The target was a NifU C-terminal domain-containing protein from Chloroflexota, of the NIF system for FeS cluster assembly. Its sequence, possibly a single domain, was: MKGLIEGLNSYITTYHGGAVDFVSFDGKVVKVKLGGACLGCPLSPVTLKGWVEGTIRQFFPEIEKVEAVN

The starting antibody Fv was: VH: EVQLVQSGAEVKKPGESLKISCKGSGYTFEFYHTGWVRQMPGKGLEWMGDIFPYLDDITYSEKFKVQVTISADKSISTAYLQWSSLKASDTAMYYCARLTFFYFTAGFTGYHYWGQGTLVTVSS VL: DIVMTQTPLSLSVTPGQPASISCRSSQSVVDRNGNTVLHWYLQKPGQSPQLLIYKVSNRASGVPDRFSGSGSGTDFTLKISRVEAEDVGVYYCSQDLLFRATFGQGTKVEIK

This is the structural model for those sequences.
């Protein structure tokens, strides 16, 4: 889980200047912190969360949801 | 099973437009990079660019940046390579390929799955 | 762009003998996470390319253990411990740092 989110963060930082940080995972809910200012290419929080959740479900289909926290 | 199926061979004349396709199946298409690779007759492999459809991230080789357009239609899991005006020098085999994703290494790496190729012949 | 240079460009091998192909990058191919994004592909006659080795030394699924990769810095090597008839084709090294790939010129391997 944590390694997957580090890969997502590396990608989004490289292409869009955003950030995805792992917060916690209790076996059902993954909590992440979404952030960063994309110079010239900001993604909406909805799009970024959808990408993060969709990718996590590729490898962890059993999760119930991904929550963005502050 | 992961498959990439490309559109059929094309015979065109210089100046004509062309759009070839690459349909991905057996995976969630928009969450993977799909790249395009040219192979001129008797020559090696040349990377043209790729697309990450979910974020609409498109990257071009400097050589091909103004020669082709890369796009995708997520609703039908298909990537495209397009010319507005073909030249005889565009005669080549064109492959699509999908990046392998390894979450243990925290990123995308290597083209593990390849299409069968689309032969494009441009002659007068 | 990062230039990938292969040597030799052609190799004729007696069956059962080892083969070695060198690849040199014009600059570092290590990403921000410390991954060396150097890969090897084989294109058999009349076929699409296939991945053999990813990230220097990892064999792709279904690739026999007679294939091995090594290297560091800008110098990398693909080795075939005992060449078989099915190993004929063109071998390419490639890098995809920042998802911008480049390929070496290719090394044609033949059985003599």
């Amino acid at each position: 889980m944590k390694g997957l989110i580090e890969g997502l963060n590396s990608y989004i930082t490289t292409y869009h200047g955003g950030a995805v940080d792992f917060v916690s995972f209790d076996g059902k809910v993954v909590k992440v912190k979404l952030g960063g200012a994309c110079l010239g290419c900001p993604l909406s929080p909805v799009t970024l969360k959808g990408w993060v959740e969709g990718t996590i479900r590729q490898f962890f289909p059993e999760i119930e949801k991904v929550e963005a926290v502050n | 099973e992961v498959q990439l199926v490309q559109s059929g061979a094309e015979v065109k004349k210089p100046g004509e437009s062309l759009k070839i396709s690459c349909k991905g199946s057996g995976y969630t298409f928009e969450f993977y990079h799909t790249g395009w690779v040219r192979q001129m007759p008797g020559k090696g492999l040349e990377w043209m660019g790729d697309i990450f459809p979910y974020l609409d991230d498109i990257t071009y080789s400097e050589k091909f940046k103004v020669q082709v357009t890369i796009s995708a239609d997520k609703s039908i899991s298909t990537a495209y390579l397009q010319w507005s005006s073909l030249k005889a020098s565009d005669t080549a085999m064109y492959y699509c390929a999908r990046l392998t994703f390894f979450y243990f290494t925290a990123g995308f790496t290597g083209y593990h799955y390849w299409g069968q190729g689309t032969l494009v012949t441009v002659s007068s | 762009d990062i230039v990938m240079t292969q040597t030799p460009l052609s190799l004729s091998v007696t069956p059962g003998q080892p083969a070695s192909i060198s690849c040199r990058s014009s600059q570092s191919v290590v990403d921000r996470n410390g991954n060396t994004v150097l890969h090897w592909y084989l294109q058999k006659p009349g076929q699409s390319p296939q991945l053999l080795i990813y990230k220097v030394s990892n064999r792709a699924s279904g690739v026999p253990d007679r294939f091995s990769g090594s290297g560091s810095g800008t110098d990398f090597t693909l080795k075939i411990s005992r060449v078989e008839a099915e190993d004929v084709g063109v071998y390419y090294c490639s890098q995809d740092l920042l998802f911008r790939a480049t390929f070496g010129q290719g090394t044609k391997v033949e059985i003599k």

The site was largely helical. One stretch of the target, from G3 to H16, displayed L4, Y11 and Y15; another, from T47 to F59, displayed W51 and Q58 alongside the glycines G50 and G54. A loop contributed L43. Every structure and effect described here was predicted, and none came from an experiment.

I'll mark antibody residues VH or VL, numbered sequentially along each chain, and leave target residues unmarked. Each candidate was built on the best design so far, the working design, and compared with it.

We began with VH A106→L, which left predicted affinity about where it was. In CDR-H3, the alanine had rested against E6, and the leucine only grazed E6 and G7. The extra hydrocarbon apparently found little to bury itself against, and the alanine stayed.

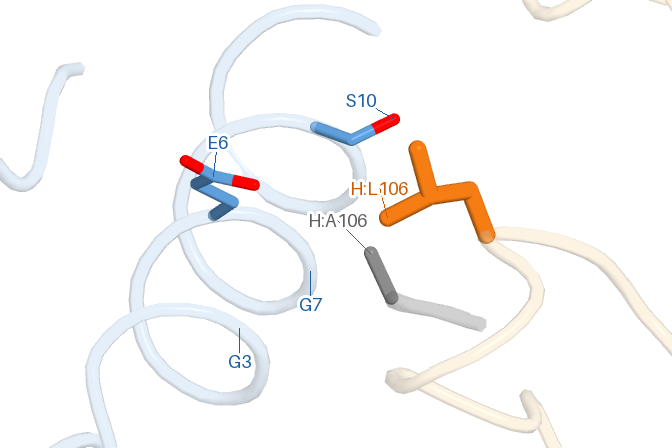
VH A106→L is shown near G3, E6, G7 and S10, with the old side chain gray, the new one orange and target residues blue. Here and below, any dashes link polar atoms that lie close in one sampled model; a bond that most other predictions lack is treated as absent in the text.

VH L55→I was predicted to diminish binding. This CDR-H2 leucine had lain against Y11, L43 and W51, whereas the isoleucine version could not be placed reliably on the target. The two side chains are equal in size, so branching closer to the backbone may have spoiled the fit.

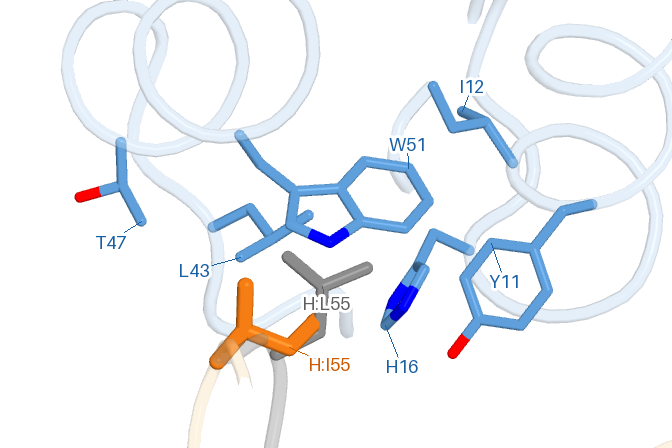
Here is VH L55→I among Y11, L43, W51 and their neighbors.

With VL F99→I, predicted affinity rose. The CDR-L3 phenylalanine had touched both Y11 and Y15; the isoleucine kept only Y15. Elsewhere, Y11 lost its contacts with VH F52 and VH L55 and its hydrogen bond to VH D57, while VH Y103 gained G7, L8 and T55. Perhaps the smaller side chain let the antibody settle with CDR-H3 closer to the helices. This became the working design.

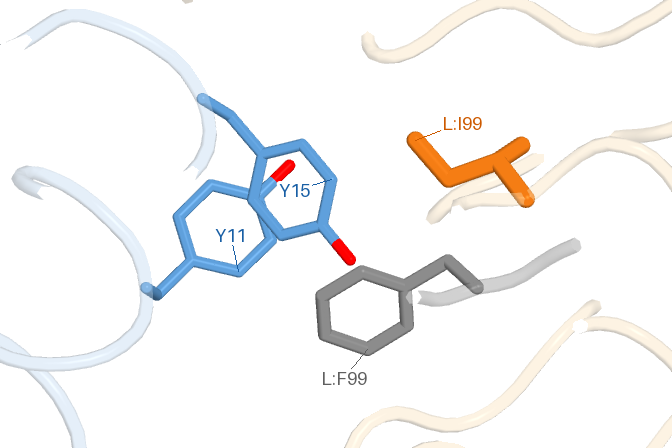
VL F99→I appears beside Y11 and Y15.

VH T28→K made no appreciable difference to predicted binding. In the working design, this CDR-H1 threonine had no lasting contact with the target, and the longer, positively charged lysine found none either. The replacement was set aside.

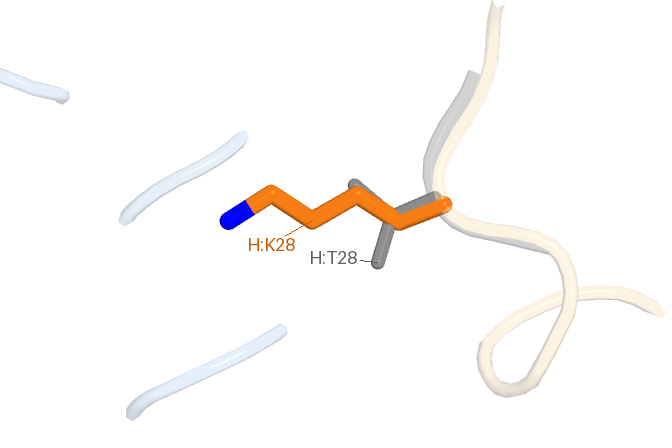
VH T28→K is shown with no target residue near enough to draw.

The pair VH Y54→F + VH Y103→F was far less likely to bind, by the model. VH Y54, in CDR-H2, had covered T47, G50 and W51 and hydrogen-bonded to the W51 backbone. VH Y103, in CDR-H3, had spanned L4, G7, L8, T55 and F59. With both hydroxyls removed, no dependable bound arrangement emerged. Loss of the backbone hydrogen bond was a plausible cause, but neither replacement was tested alone.

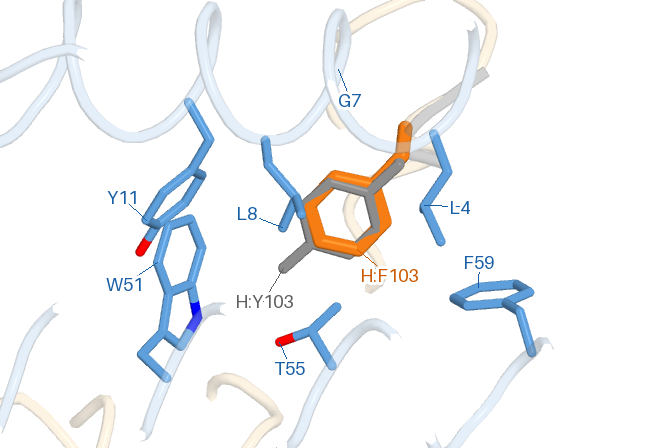
This view shows VH Y103→F with L4, G7, L8, T55 and F59.

Predicted affinity held roughly level for VH L55→F + VH F101→E. The new ring at VH 55 kept the leucine's contacts with L43 and W51 and added I12, H16 and T47. In CDR-H3, VH F101 had leaned on Y11, but the glutamate found no stable partner. Among other shifts, VH F102 met Y11 and VH D57 stopped pressing against H16. A gain at one position may have cancelled a loss at the other, and the working design stood.

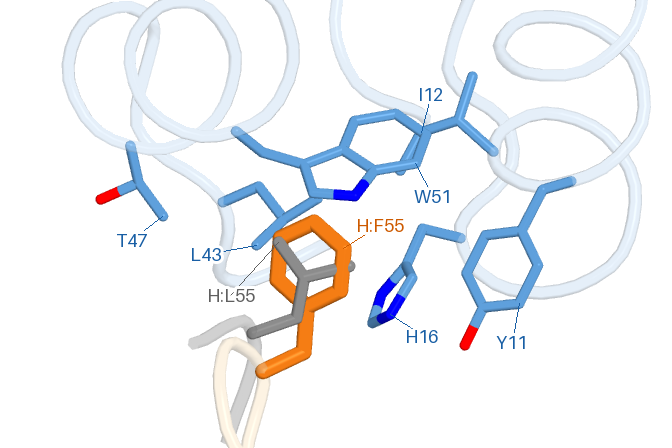
VH L55→F is drawn with I12, H16, L43, T47 and W51.

VH D57→Y was predicted to diminish binding sharply. The CDR-H2 aspartate had sat against H16 and hydrogen-bonded to it; with tyrosine, the complex could not be modelled with confidence. A short carboxylate is a natural partner for histidine, and a bulky neutral ring probably could not reproduce that pairing.

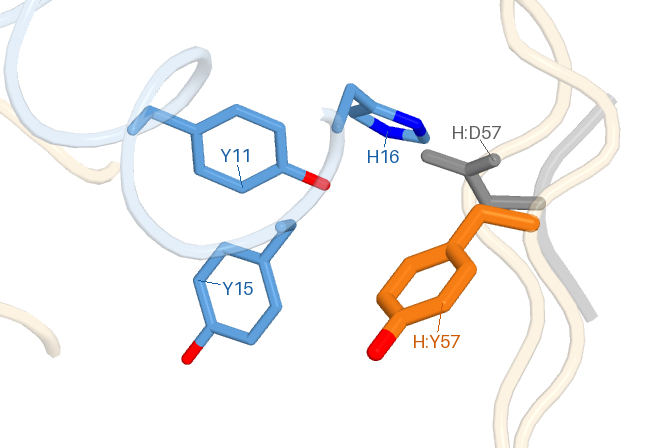
Y11, Y15 and H16 accompany VH D57→Y.

Predicted affinity fell with VH F101→M. Where the ring had rested on Y11, the methionine merely brushed F59. Y11 gained a hydrogen bond to VH D57, and VH F108 moved to it from Y15, while VH F104 lost F59 and VL R32 lost T14. A flexible chain seemed a poor substitute for the contact between aromatic rings.

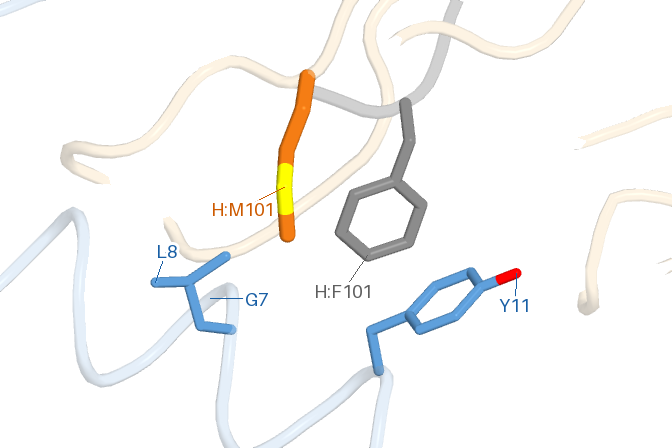
VH F101→M is seen near G7, L8 and Y11.

VH H33→A also made the antibody less likely to bind, by the model. The CDR-H1 histidine had hydrogen-bonded to Y11, and the alanine made no persistent contact. VH F52 and VH L55 returned to Y11, but VH F101 left it and VH Y103 left G7. The histidine may have helped to hold Y11 in a position that suited CDR-H3.

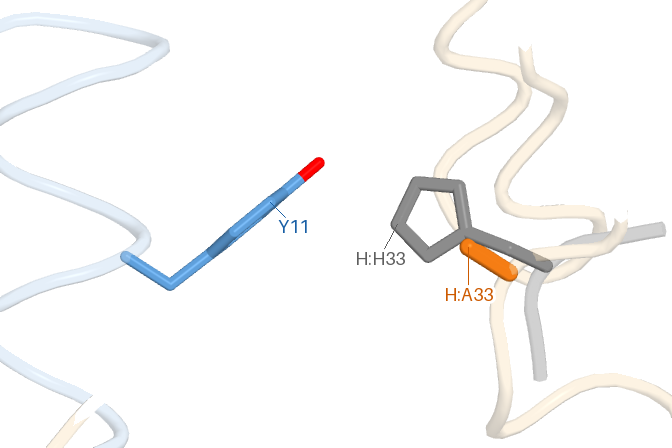
The close-up shows VH H33→A and Y11.

For VH L55→T, predicted affinity fell steeply. The leucine's contacts with L43 and W51 gave way to a complex too uncertain to interpret. Threonine branches near the backbone, as isoleucine does, and is also smaller and polar, which probably suited this hydrophobic patch even less.

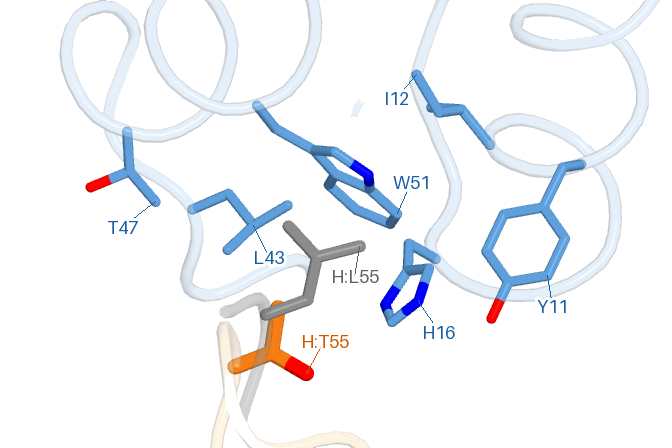
VH L55→T is pictured with I12, L43, T47 and W51.

VH F101→P was predicted to diminish binding greatly. The ring that had met Y11 was gone, and the antibody had no trustworthy placement. Proline restricts the backbone and lacks an amide hydrogen, so it may also have distorted CDR-H3, which would account for a heavier penalty than methionine's.

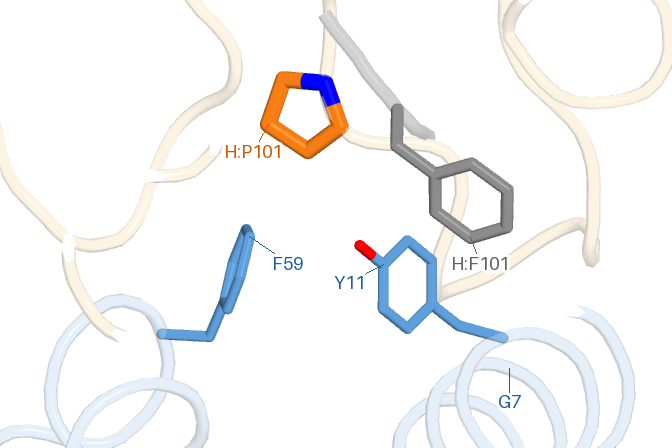
Here VH F101→P appears with G7, Y11 and F59.

Combining VH Y103→F + VL L98→M lowered predicted affinity. The phenylalanine kept the tyrosine's contacts with L4, G7, L8, T55 and F59. In CDR-L3, the methionine settled against T14 and Y15, which the leucine had only skimmed. These contacts did not explain the decline, and it could not be assigned to either replacement.

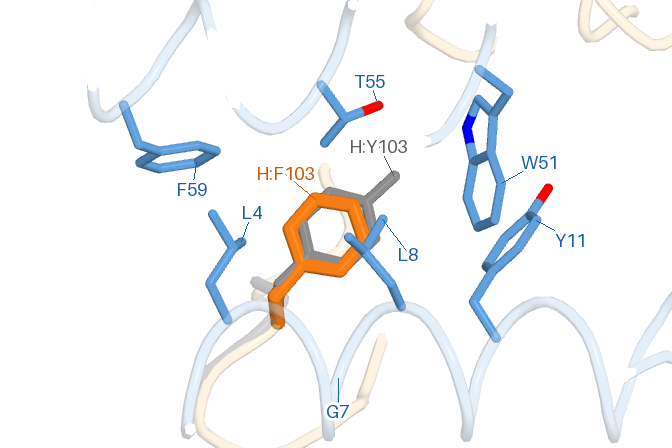
VH Y103→F is shown amid L4, G7, L8, Y11, T55 and F59.

By the model, VH F31→L + VH L55→Q was much less likely to bind. VH F31, in CDR-H1, had lain over W51 and G54, and VH L55 against L43 and W51; the new side chains could not be located reliably. Removing a ring at one position and adding a polar amide at the other may together have weakened the packing around W51.

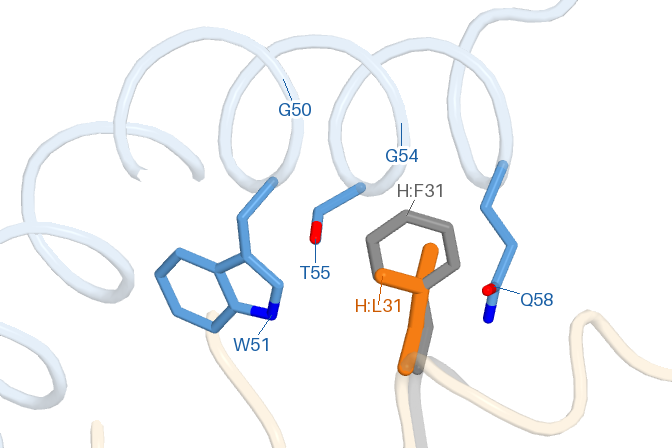
This view places VH F31→L beside G50, W51, G54 and Q58.

VH F31→W brought a large fall in predicted affinity, with no convincing bound structure to inspect. Glycine leaves a flat patch on a helix, and the phenylalanine had covered that patch at G54, next to W51. The larger indole may not have fitted the same space.

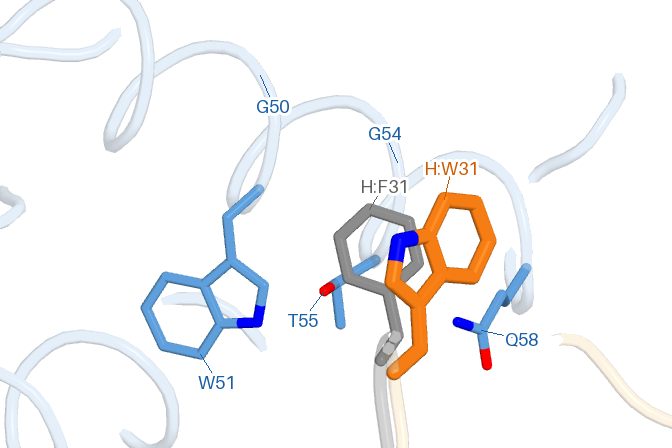
VH F31→W is drawn near W51, G54, T55 and Q58.

On its own, VH L55→F was predicted to boost binding. As before, the ring kept L43 and W51 and reached I12, H16 and T47, apparently filling a space between the two helical stretches better than leucine had. Because the earlier pairing with VH F101→E had only broken even on the same background, the glutamate had evidently offset this gain. VH F55 joined VL I99 in the working design.

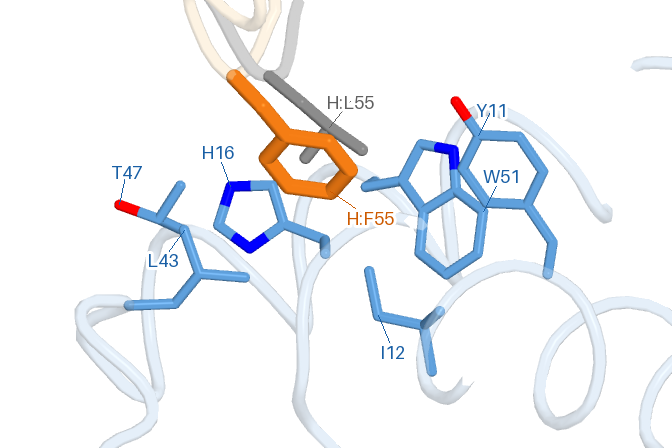
I12, H16, L43, T47 and W51 surround VH L55→F.

Predicted affinity rose with VH T28→K + VL R32→K. VH K28 lay against Q58, where the threonine had made no lasting contact. In CDR-L1, VL K32 kept the arginine's contact with T14 and added a hydrogen bond to it. Flexible lysines plausibly suited these polar partners. VH T28→K had been neutral alone, but on an earlier background and without reaching Q58, so the credit could not be divided. Both were carried forward.

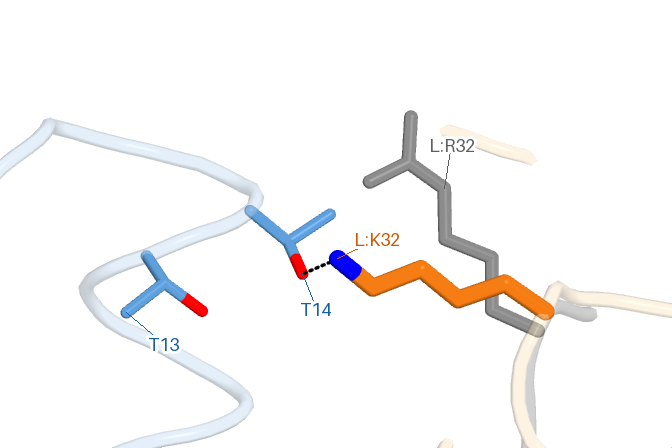
VL R32→K appears next to T13 and T14.

Tried on this working design, VH F31→W was again predicted to diminish binding severely. This time the contacts could be read: the tryptophan touched G54 and Q58, whereas the phenylalanine had touched W51 and G54. That suggested the larger ring had been displaced along the helix, away from W51.

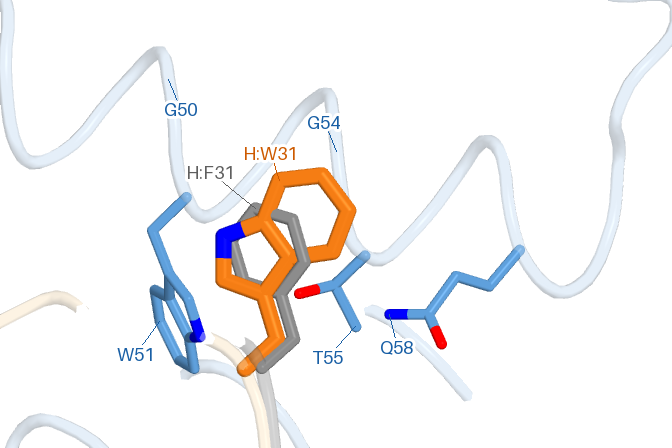
VH F31→W is shown with G50, W51, G54, T55 and Q58.

The candidate VH F31→R + VH Y32→F was less likely to bind, by the model. The arginine stayed over G54 but traded packing against W51 for a hydrogen bond to its backbone. Next door in CDR-H1, the tyrosine had touched and hydrogen-bonded to Q58, and the phenylalanine did neither. VH K28 also lost Q58, VH Y54 lost G50, and VH F52 shifted from W51 to Y11. Either the missing ring or the missing hydroxyl could have contributed, and neither replacement was kept.

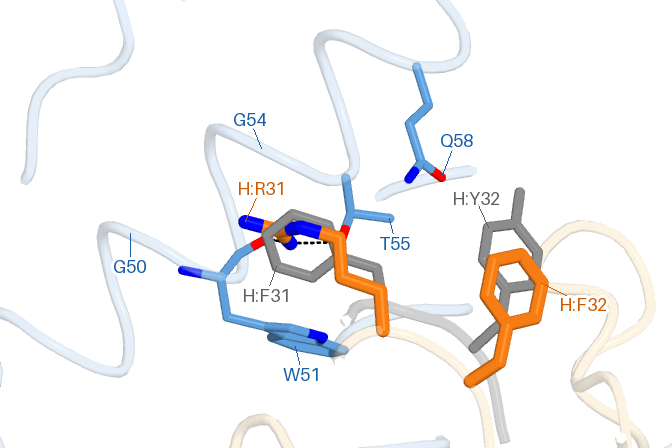
VH F31→R + VH Y32→F are pictured near W51, G54 and Q58.

The best design overall therefore carried VH T28→K + VH L55→F + VL R32→K + VL F99→I. Its predicted affinity was far above that of the start, although confidence in the modelled interface was only moderate. Its sequence was: VH: EVQLVQSGAEVKKPGESLKISCKGSGYKFEFYHTGWVRQMPGKGLEWMGDIFPYFDDITYSEKFKVQVTISADKSISTAYLQWSSLKASDTAMYYCARLTFFYFTAGFTGYHYWGQGTLVTVSS VL: DIVMTQTPLSLSVTPGQPASISCRSSQSVVDKNGNTVLHWYLQKPGQSPQLLIYKVSNRASGVPDRFSGSGSGTDFTLKISRVEAEDVGVYYCSQDLLIRATFGQGTKVEIK

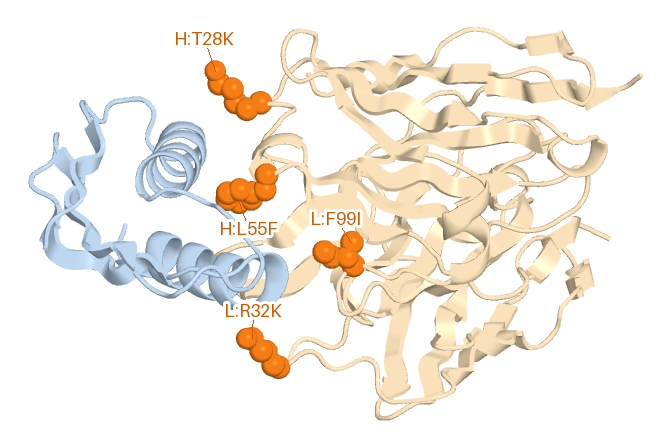
The whole final complex shows the target in pale blue, the antibody in pale orange and the side chains that differ from the start as orange spheres.

So what did this target want from a binder? The predictions favored aromatic rings fitted against its helices: VH F31 over W51 and G54, VH Y54 along T47, G50 and W51, VH F55 bridging from I12 and H16 to L43 and W51, VH F101 on Y11, and VH Y103 reaching from L4 to F59. Beside Y15, they preferred the smaller isoleucine to phenylalanine at VL 99.

They also favored polar partners among those rings, notably VH H33 for Y11 and VH D57 for H16. The support for VH K28 and VH Y32 at Q58, for VL K32 at T14, and for keeping the hydroxyls of VH Y54 and VH Y103 came only from paired replacements.

The predictions argued against side chains branched near the backbone at VH 55, tryptophan at VH 31, methionine, glutamate or proline at VH 101, and giving up the hydrogen bonds from VH H33 and VH D57. Extra bulk was favored at VH 55, where it reached new surface while keeping hold of W51.